The target is a phage tail protein.

Target sequence: MLTINTNGKVLELKFGLGELNAVDKALGLEIEKINLGEGFEMLVPKLQTANPLALAKIIPALTLNQPGRPKTEDEVLEVLKAVKEQFGSLQAFCDAVLNEMKHHFLTQDLVKDIEVTVPTQTTVQ

Starting binder sequence: DSEAFDKYYELFLSKDGYNEELFAALKAKGMPDDDVYQLLNAAFQAKKNDSDEDKKSLKFLIKIFLD

Backbone model:
Amino acid sequence: MLTINTNGKVLELKFGLGELNAVDKALGLEIEKINLGEGFEMLVPKLQTANPLALAKIIPALTLNQPGRPKTEDEVLEVLKAVKEQFGSLQAFCDAVLNEMKHHFLTQDLVKDIEVTVPTQTTVQ
Amino acid sequence: DSEAFDKYYELFLSKDGYNEELFAALKAKGMPDDDVYQLLNAAFQAKKNDSDEDKKSLKFLIKIFLD
């Protein structure tokens, strides 16, 4: 289970059909407001490069039906700041997501041949 | 602060590639190495490709790291 702590709330990243369909739409090629698909196939490459614009689409998709889901660019920016603080960097968060995908039925084959270093989350009180 | 943002944005676009002075200045602000490298690479890509997408990525990272 992979979670983001933001504004006193916990957002769980989920990898069900609904969430992955949202990823496919958010990362899909769009020409003249027509989505041509292939967005789901871009999930792994975008995570490997820690693309910040892609993360701004991926996080809302993987948290689709949760209270506290970021809905605006400003809310997404605040979540990304929280992610950087929680994981140390955007790359470290992306590595954690890639590793979590190994444990989910619908994404495990996308990442089974990818070697990922799981970052240790630092919690300081 | 949008004025500070505009100054950072113009500074990043004005430097050629990796710049040792800019790296040192960002480290002096307390930025981790990984954040500095990501920010400088985004600036390099925005200049190299001269694309709206890469410029938007740079602006987004400035807001995340320096705001």
């Amino acid at each position: 289970m992979l979670t983001i702590n933001t504004n006193g709330k916990v957002l769980e990243l989920k990898f069900g059909l609904g969430e992955l369909n949202a990823v496919d739409k958010a990362l899909g090629l769009e020409i003249e407001k027509i989505n041509l698909g292939e967005g789901f196939e871009m999930l792994v490459p975008k995570l490997q490069t820690a693309n910040p614009l892609a993360l701004a689409k991926i996080i809302p998709a993987l948290t689709l039906n949760q209270p506290g889901r970021p809905k605006t660019e400003d809310e997404v920016l605040e979540v990304l700041k929280a992610v950087k603080e929680q994981f140390g960097s955007l790359q470290a968060f992306c590595d954690a997501v890639l590793n979590e995908m190994k444990h989910h039925f619908l994404t495990q084959d996308l990442v089974k041949d990818i070697e990922v270093t799981v970052p240790t989350q630092t919690t300081v009180q | 602060d949008s004025e500070a943002f505009d100054k950072y944005y113009e500074l990043f676009l004005s430097k050629d590639g990796y710049n040792e002075e800019l790296f040192a200045a960002l480290k002096a602000k307390g930025m981790p190495d990984d954040d500095v490298y990501q920010l400088l690479n985004a600036a390099f890509q925005a200049k190299k490709n001269d694309s709206d997408e890469d410029k938007k990525s740079l602006k987004f990272l400035i807001k995340i790291f320096l705001d």

Every structure and outcome described here is a computed prediction, and none rests on a binding measurement.

## Candidate 1

With E53L/S57V/F60L, computed binding goes down. In the parent, here the starting binder, all three positions lie on helix 4 and meet target Leu53, though Glu53 only grazes it. Binder Phe60 also reaches target Pro52, Ala56, Glu73, Leu77 and Leu80, a mostly nonpolar patch. The candidate has no reliable bound model, so the loss cannot be traced to one replacement.

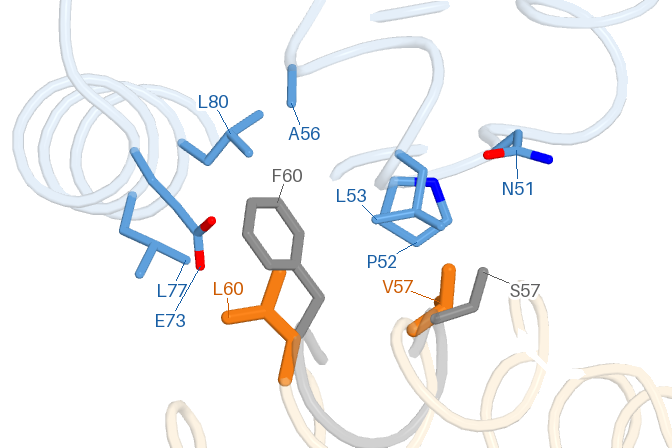
F60L and S57V overlaid on the parent's pose near target Pro52, Leu53 and Leu80, with old side chains gray, new ones orange and target residues blue. Each close-up shows one of several predicted models, with close polar atoms joined by dashes; only those that persist from model to model count as bonds in the text.

## Candidate 2

The modelled interface deteriorates with D34N/S57I/I64Q. Binder Ile64 lies against target Leu77 and Leu80 in the parent, and a polar amide is plausibly a poor partner for these leucines. The candidate's placement is uncertain, however, and the changes beside target Ser89 (binder position 34) and Leu53 (binder position 57) may also contribute.

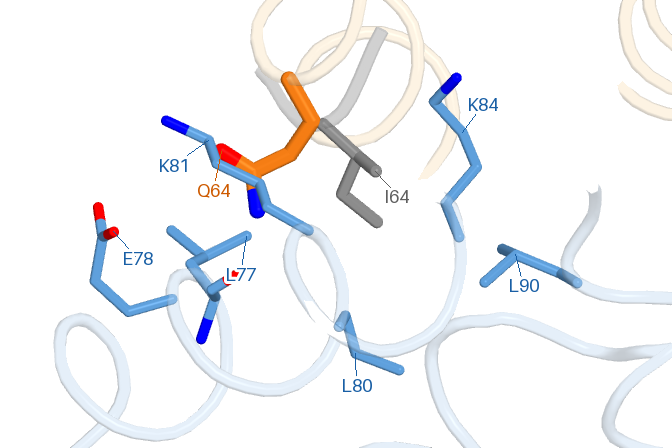
I64Q overlaid on the parent's pose, with target Leu77 and Leu80.

## Candidate 3

F65I/D67A lowers computed binding. The parent rests Phe65 against target Lys84, whose long aliphatic stem can support a ring, while the terminal Asp67 brushes target Lys81. No dependable pose emerges, but losing either the aromatic face or the negative charge near these lysines could matter.

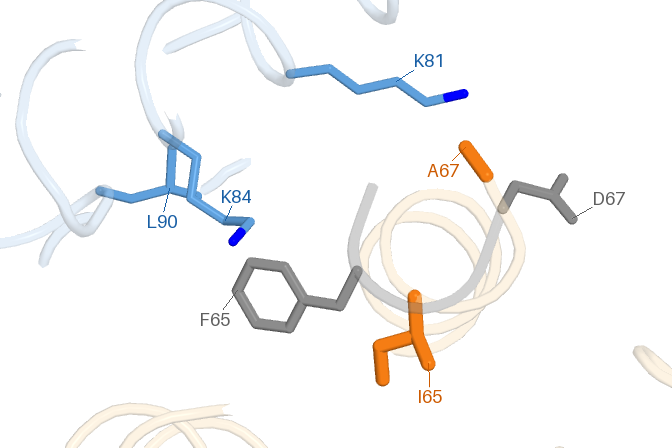
F65I and D67A overlaid on the parent's pose, with target Lys81, Lys84 and Leu90.

## Candidate 4

Q38L makes the modelled interface deteriorate. Binder Gln38, on helix 3, hydrogen-bonds to the backbone of target Ala50, which a leucine side chain cannot do. The candidate finds no well-defined position, suggesting that this parent depends on the bond.

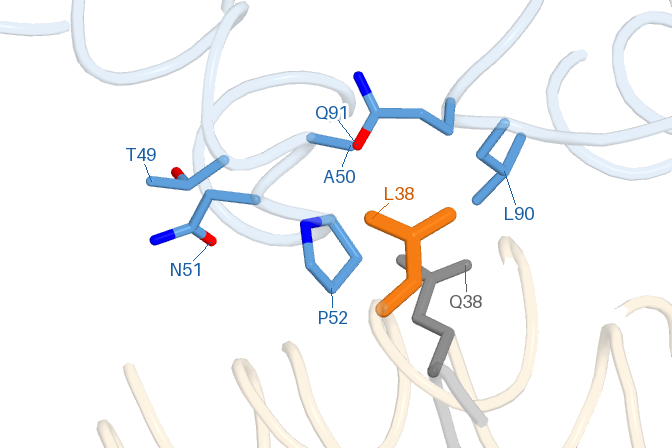
Q38L with target Ala50, Pro52 and Leu90.

## Candidate 5

Computed binding falls with Q38F. Phenylalanine likewise gives up the hydrogen bond to target Ala50, and it adds a bulky, rigid ring. With the binding mode unresolved, nothing shows the ring gaining a contact in return.

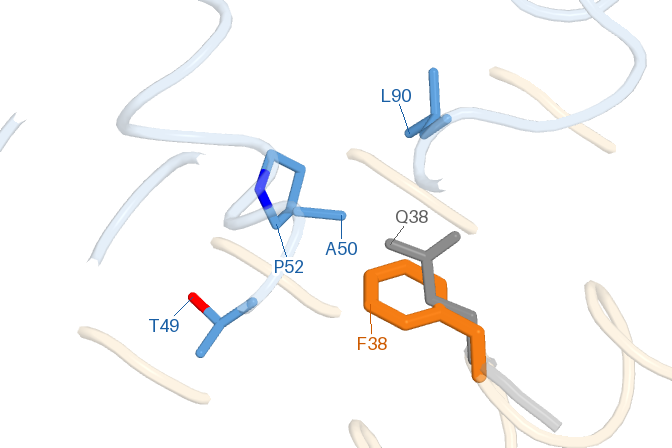
Q38F overlaid on the parent's pose, with target Ala50 and Leu90.

## Candidate 6

Under E53Y/K63R, the modelled interface deteriorates. Binder Lys63 lies along target Leu77 in the parent, and Glu53 skims target Leu53. Arginine keeps the positive charge but has a broader tip, while tyrosine trades an acid for a ring. The complex is too uncertain to show which change is at fault.

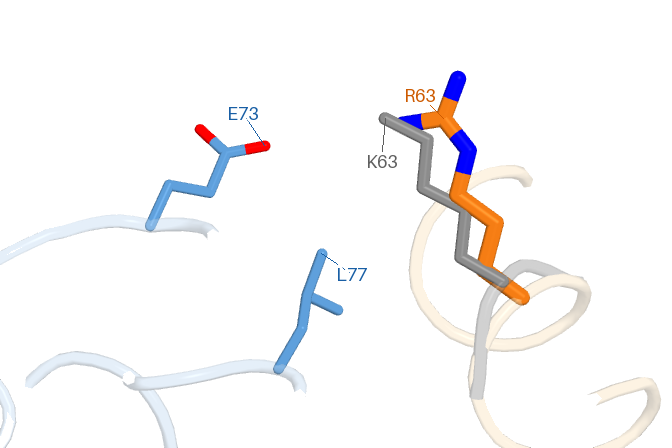
K63R overlaid on the parent's pose, with target Glu73 and Leu77.

## Candidate 7

K56F sends computed binding down. The parent's Lys56 meets target Leu53, so a hydrophobic ring might seem a natural fit, yet the candidate has no trustworthy pose. A flexible chain may suit this spot better than a rigid aromatic group.

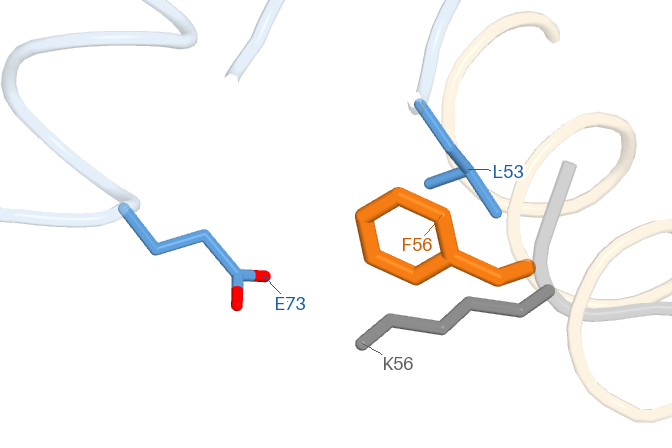
K56F overlaid on the parent's pose, with target Leu53 and Glu73.

## Candidate 8

K56L/F60M leaves computed binding about level. Binder Leu56 keeps the contact with target Leu53. Met60 holds target Pro52 and Leu53 but gives up the ring's reach to Ala56, Glu73, Leu77 and Leu80. That wide footprint appears dispensable, unless Leu56 offsets its loss. The parent stays unchanged.

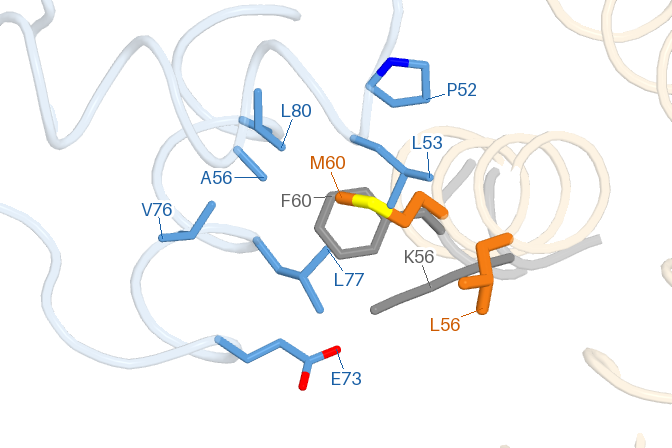
F60M and K56L with target Pro52, Leu53, Leu77 and Leu80.

## Candidate 9

The modelled interface deteriorates when D34Y/F60Y is introduced. Tyrosine at binder position 60 would bring a hydroxyl to the largely nonpolar patch around target Pro52 and Leu80. At position 34 it puts a large ring where aspartate only brushes target Ser89. Either could be costly, and no reliable pose separates them.

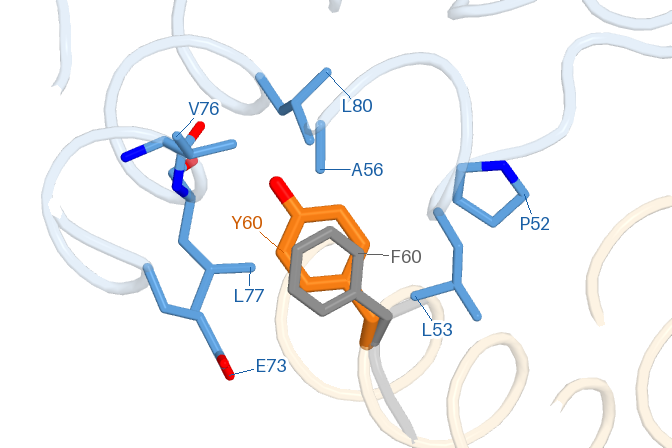
F60Y overlaid on the parent's pose, with target Pro52, Leu53 and Leu80.

## Candidate 10

With K56E/F60L, computed binding goes up, and this candidate becomes the parent. Binder Glu56 still meets target Leu53 despite the reversed charge. Leu60 covers target Pro52, Leu53 and Leu80, letting go of Ala56, Glu73 and Leu77. Elsewhere, binder Glu53 gains a salt bridge to target Lys46, and binder Ile64 leaves target Leu77.

A smaller side chain may let helix 4 settle differently. F60L also appears in candidate 1, where computed binding falls, so the gain belongs to the pair.

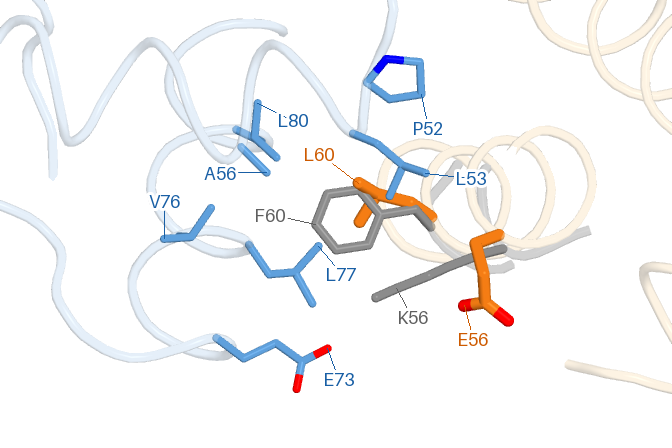
F60L and K56E with target Pro52, Leu53 and Leu80.

## Candidate 11

The modelled interface improves greatly with F12L/P32S/Q38L, and all three replacements pass into the new parent. Binder Leu38 exchanges the hydrogen bond to target Ala50 for nonpolar contact with Ala50 and Leu90. In the binder's loop, Pro32 grazes target Lys84, whereas Ser32 lies lightly against target Gly88 and Ser89. Position 12, on helix 1, has no lasting target contact before or after.

Binder Asp35 trades its salt bridge with target Lys84 for contact with Ser89 and a hydrogen bond to the Leu90 backbone. The bridge from binder Glu53 to target Lys46 also disappears. Since Q38L alone lowers computed binding in candidate 4, its effect seems to depend on the other replacements present. Removing the proline may let helix 3 seat near target Leu90, although no candidate isolates that change.

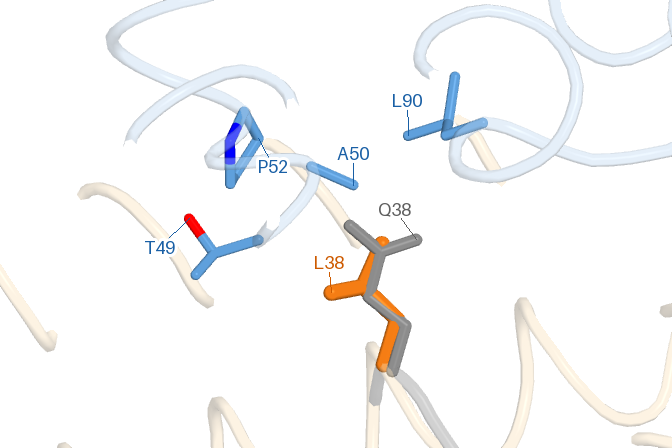
Q38L with target Thr49, Ala50, Pro52 and Leu90.

## Candidate 12

Computed binding drops sharply with F65S. In this parent, binder Phe65 spans target Lys84 and Leu90. Serine is too small and polar to cover that surface, and the candidate loses any well-defined pose. As the only replacement, it points to Phe65 as an anchor.

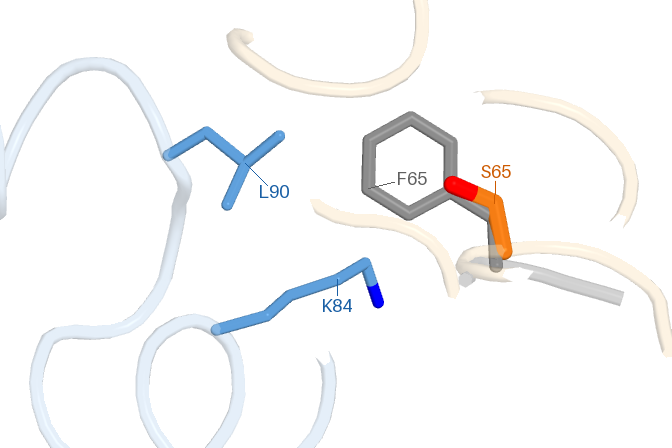
F65S with target Lys84 and Leu90.

## Candidate 13

L38M/E53R/F65M causes the modelled interface to deteriorate severely. Binder Leu38 and Phe65 both meet target Leu90, and flexible methionines may fill those places less well. Arginine at binder position 53 would remove a like-charge pairing with target Glu30, but no benefit is evident, and the bound arrangement is unresolved.

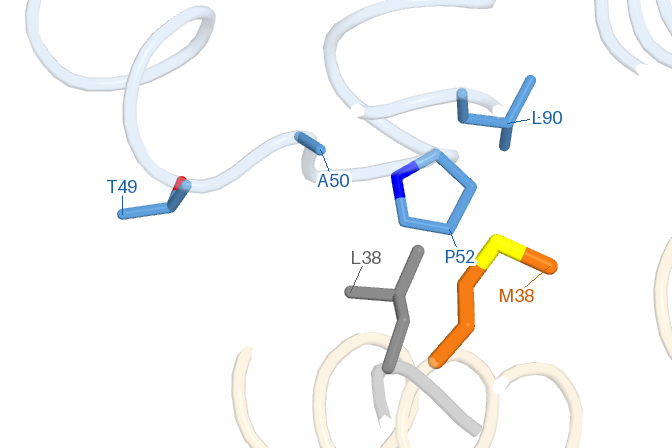
L38M with target Ala50, Pro52 and Leu90.

## Candidate 14

With E56D/S57G/F65L, computed binding goes far down. The first two replacements shorten binder side chains that meet target Leu53, and glycine also tends to destabilize helices. The third removes the ring from target Lys84 and Leu90. No credible pose remains, which fits a need for Phe65 without singling it out.

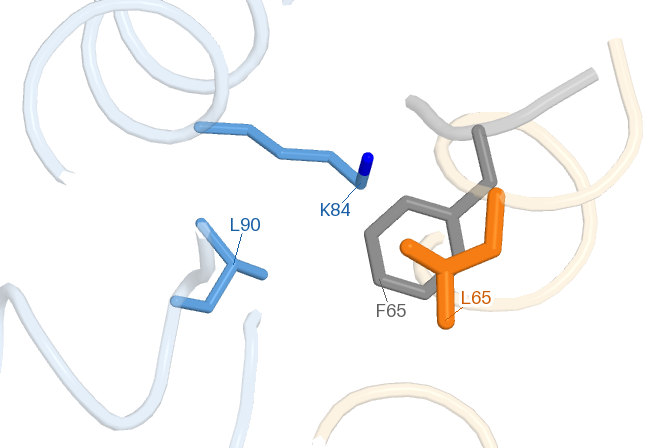
F65L with target Lys84 and Leu90.

## Candidate 15

The modelled interface is essentially unchanged by E53Q. Binder Glu53 sits near the like-charged target Glu30, while neutral Gln53 just brushes target Leu53. Removing the apparent repulsion brings no clear gain, perhaps because water screens it at the rim. The parent keeps Glu53.

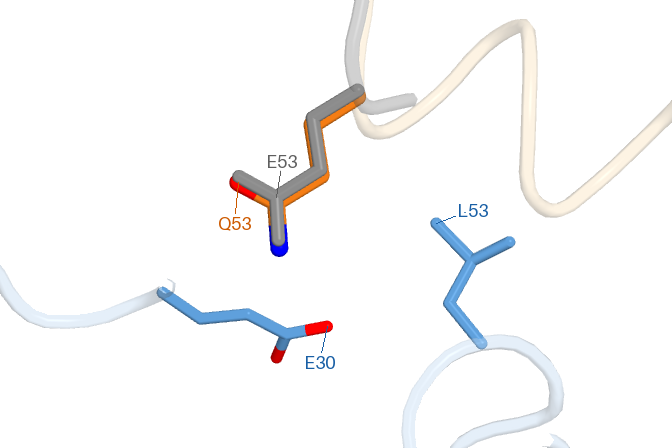
E53Q with target Glu30 and Leu53.

## Candidate 16

D34L/L38N brings a steep fall in computed binding. Asparagine puts a short polar group where binder Leu38 meets target Ala50 and Leu90. Leucine replaces binder Asp34, which lightly touches the polar target residues Ser89 and Gln91. Both plausibly mismatch their surroundings, though the candidate cannot be placed reliably.

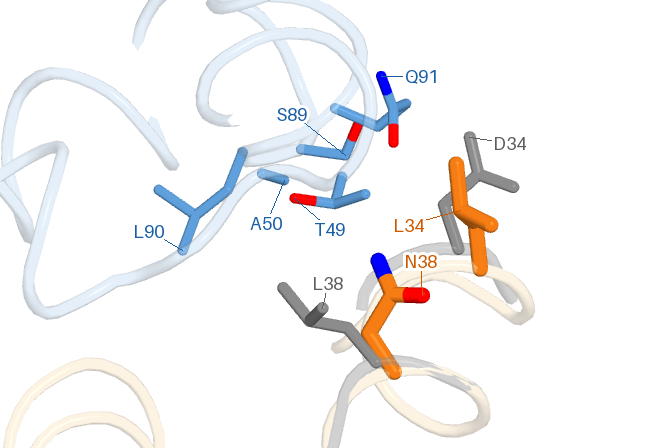
L38N and D34L overlaid on the parent's pose, with target Ala50, Ser89, Leu90 and Gln91.

## Candidate 17

D1S raises computed binding and is carried into the parent. Neither aspartate nor serine at the binder's amino terminus makes a persistent contact with the target, so the contacts do not explain the gain.

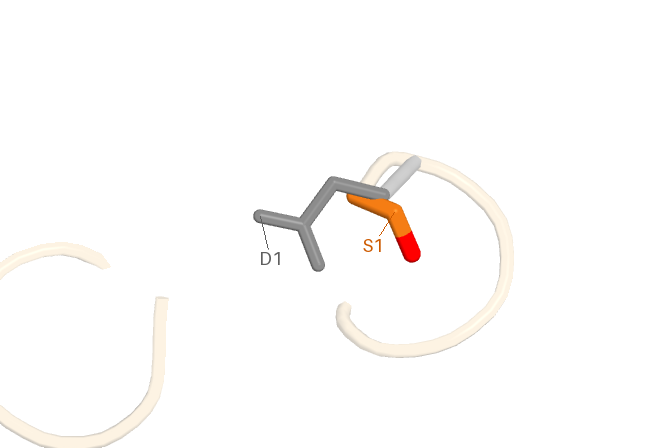
D1S, with no target residue near enough to be drawn.

## Candidate 18

The modelled interface deteriorates markedly under L38E/S57Q/L60N. Binder Leu38, against target Ala50 and Leu90, becomes charged, and Leu60, against target Pro52, Leu53 and Leu80, becomes polar. Ser57 grows longer beside target Leu53. The pose is uncertain, but stripping water from polar groups at these nonpolar sites is a likely cost.

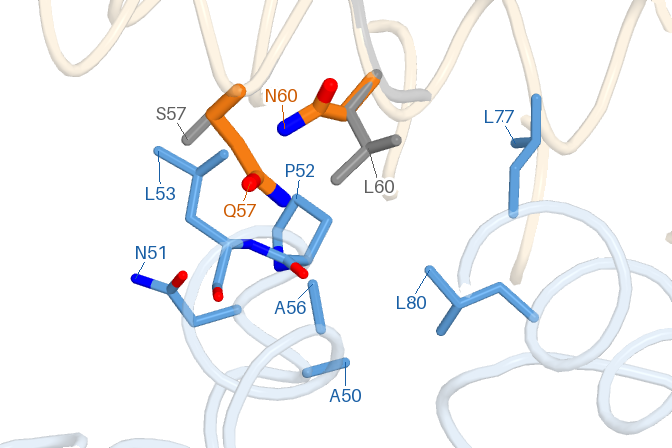
L60N and S57Q overlaid on the parent's pose, with target Pro52, Leu53 and Leu80.

## Candidate 19

For D34T/E53R/F65M, computed binding goes down heavily. Binder Asp34 and Glu53 make only glancing contacts in the parent, the former with target Ser89 and Gln91 and the latter with target Leu53. Phe65 lies firmly against target Lys84 and Leu90, making its loss the likeliest cause. Still, there is no dependable pose, and E53R accompanies F65M here as in candidate 13.

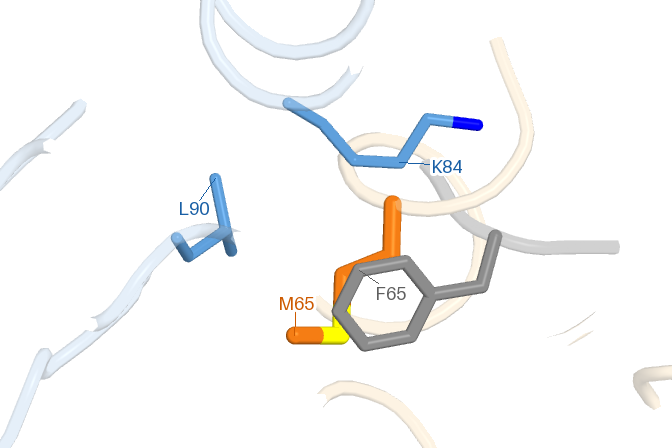
F65M overlaid on the parent's pose, with target Lys84 and Leu90.

## What the target asks of a binder

The best design is candidate 17, which carries D1S/F12L/P32S/Q38L/K56E/F60L. Its computed binding is far above that of the starting binder, and its interface is predicted with confidence.

Final binder sequence: SSEAFDKYYELLLSKDGYNEELFAALKAKGMSDDDVYLLLNAAFQAKKNDSDEDKESLKLLIKIFLD

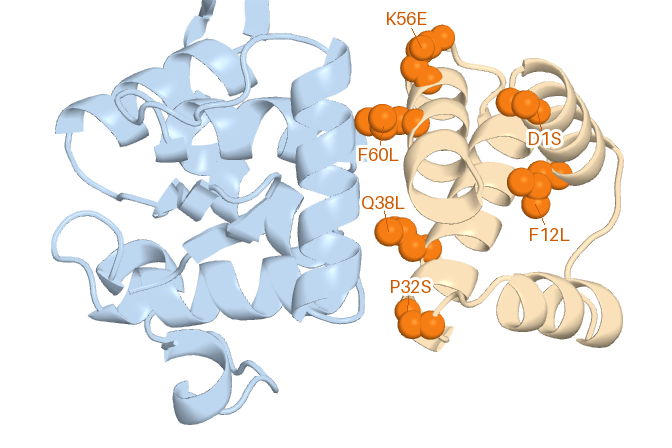
The final complex, with the target pale blue, the binder pale orange and side chains that differ from the start as orange spheres.

The predictions favor a nonpolar face on binder helix 4. Leu60 covers target Pro52, Leu53 and Leu80, and Leu61 adds to the contact with Pro52. The binder's Lys63 lies along target Leu77, its Ile64 meets target Leu80 and Lys81, and its Phe65 spans target Lys84 and Leu90. Beside target Leu53, binder position 56 accepts lysine, leucine or glutamate in the combinations tried, while every candidate that alters Ser57 fares worse, always with other replacements present.

On helix 3 and the loop before it, the predictions favor Leu38 against target Ala50 and Leu90, provided the accompanying replacements are in place. Short polar side chains complete this region, with binder Ser32 and Asp35 hydrogen-bonding to the backbone of target Gly88 and Leu90, respectively.

The models argue against giving up the ring at binder position 65 or placing phenylalanine at 56. Less directly, they disfavor polar groups at 60 and 64, and at 38 once leucine is seated there. Salt bridges appear secondary, since the largest predicted gain comes as they give way to nonpolar contact and backbone hydrogen bonding.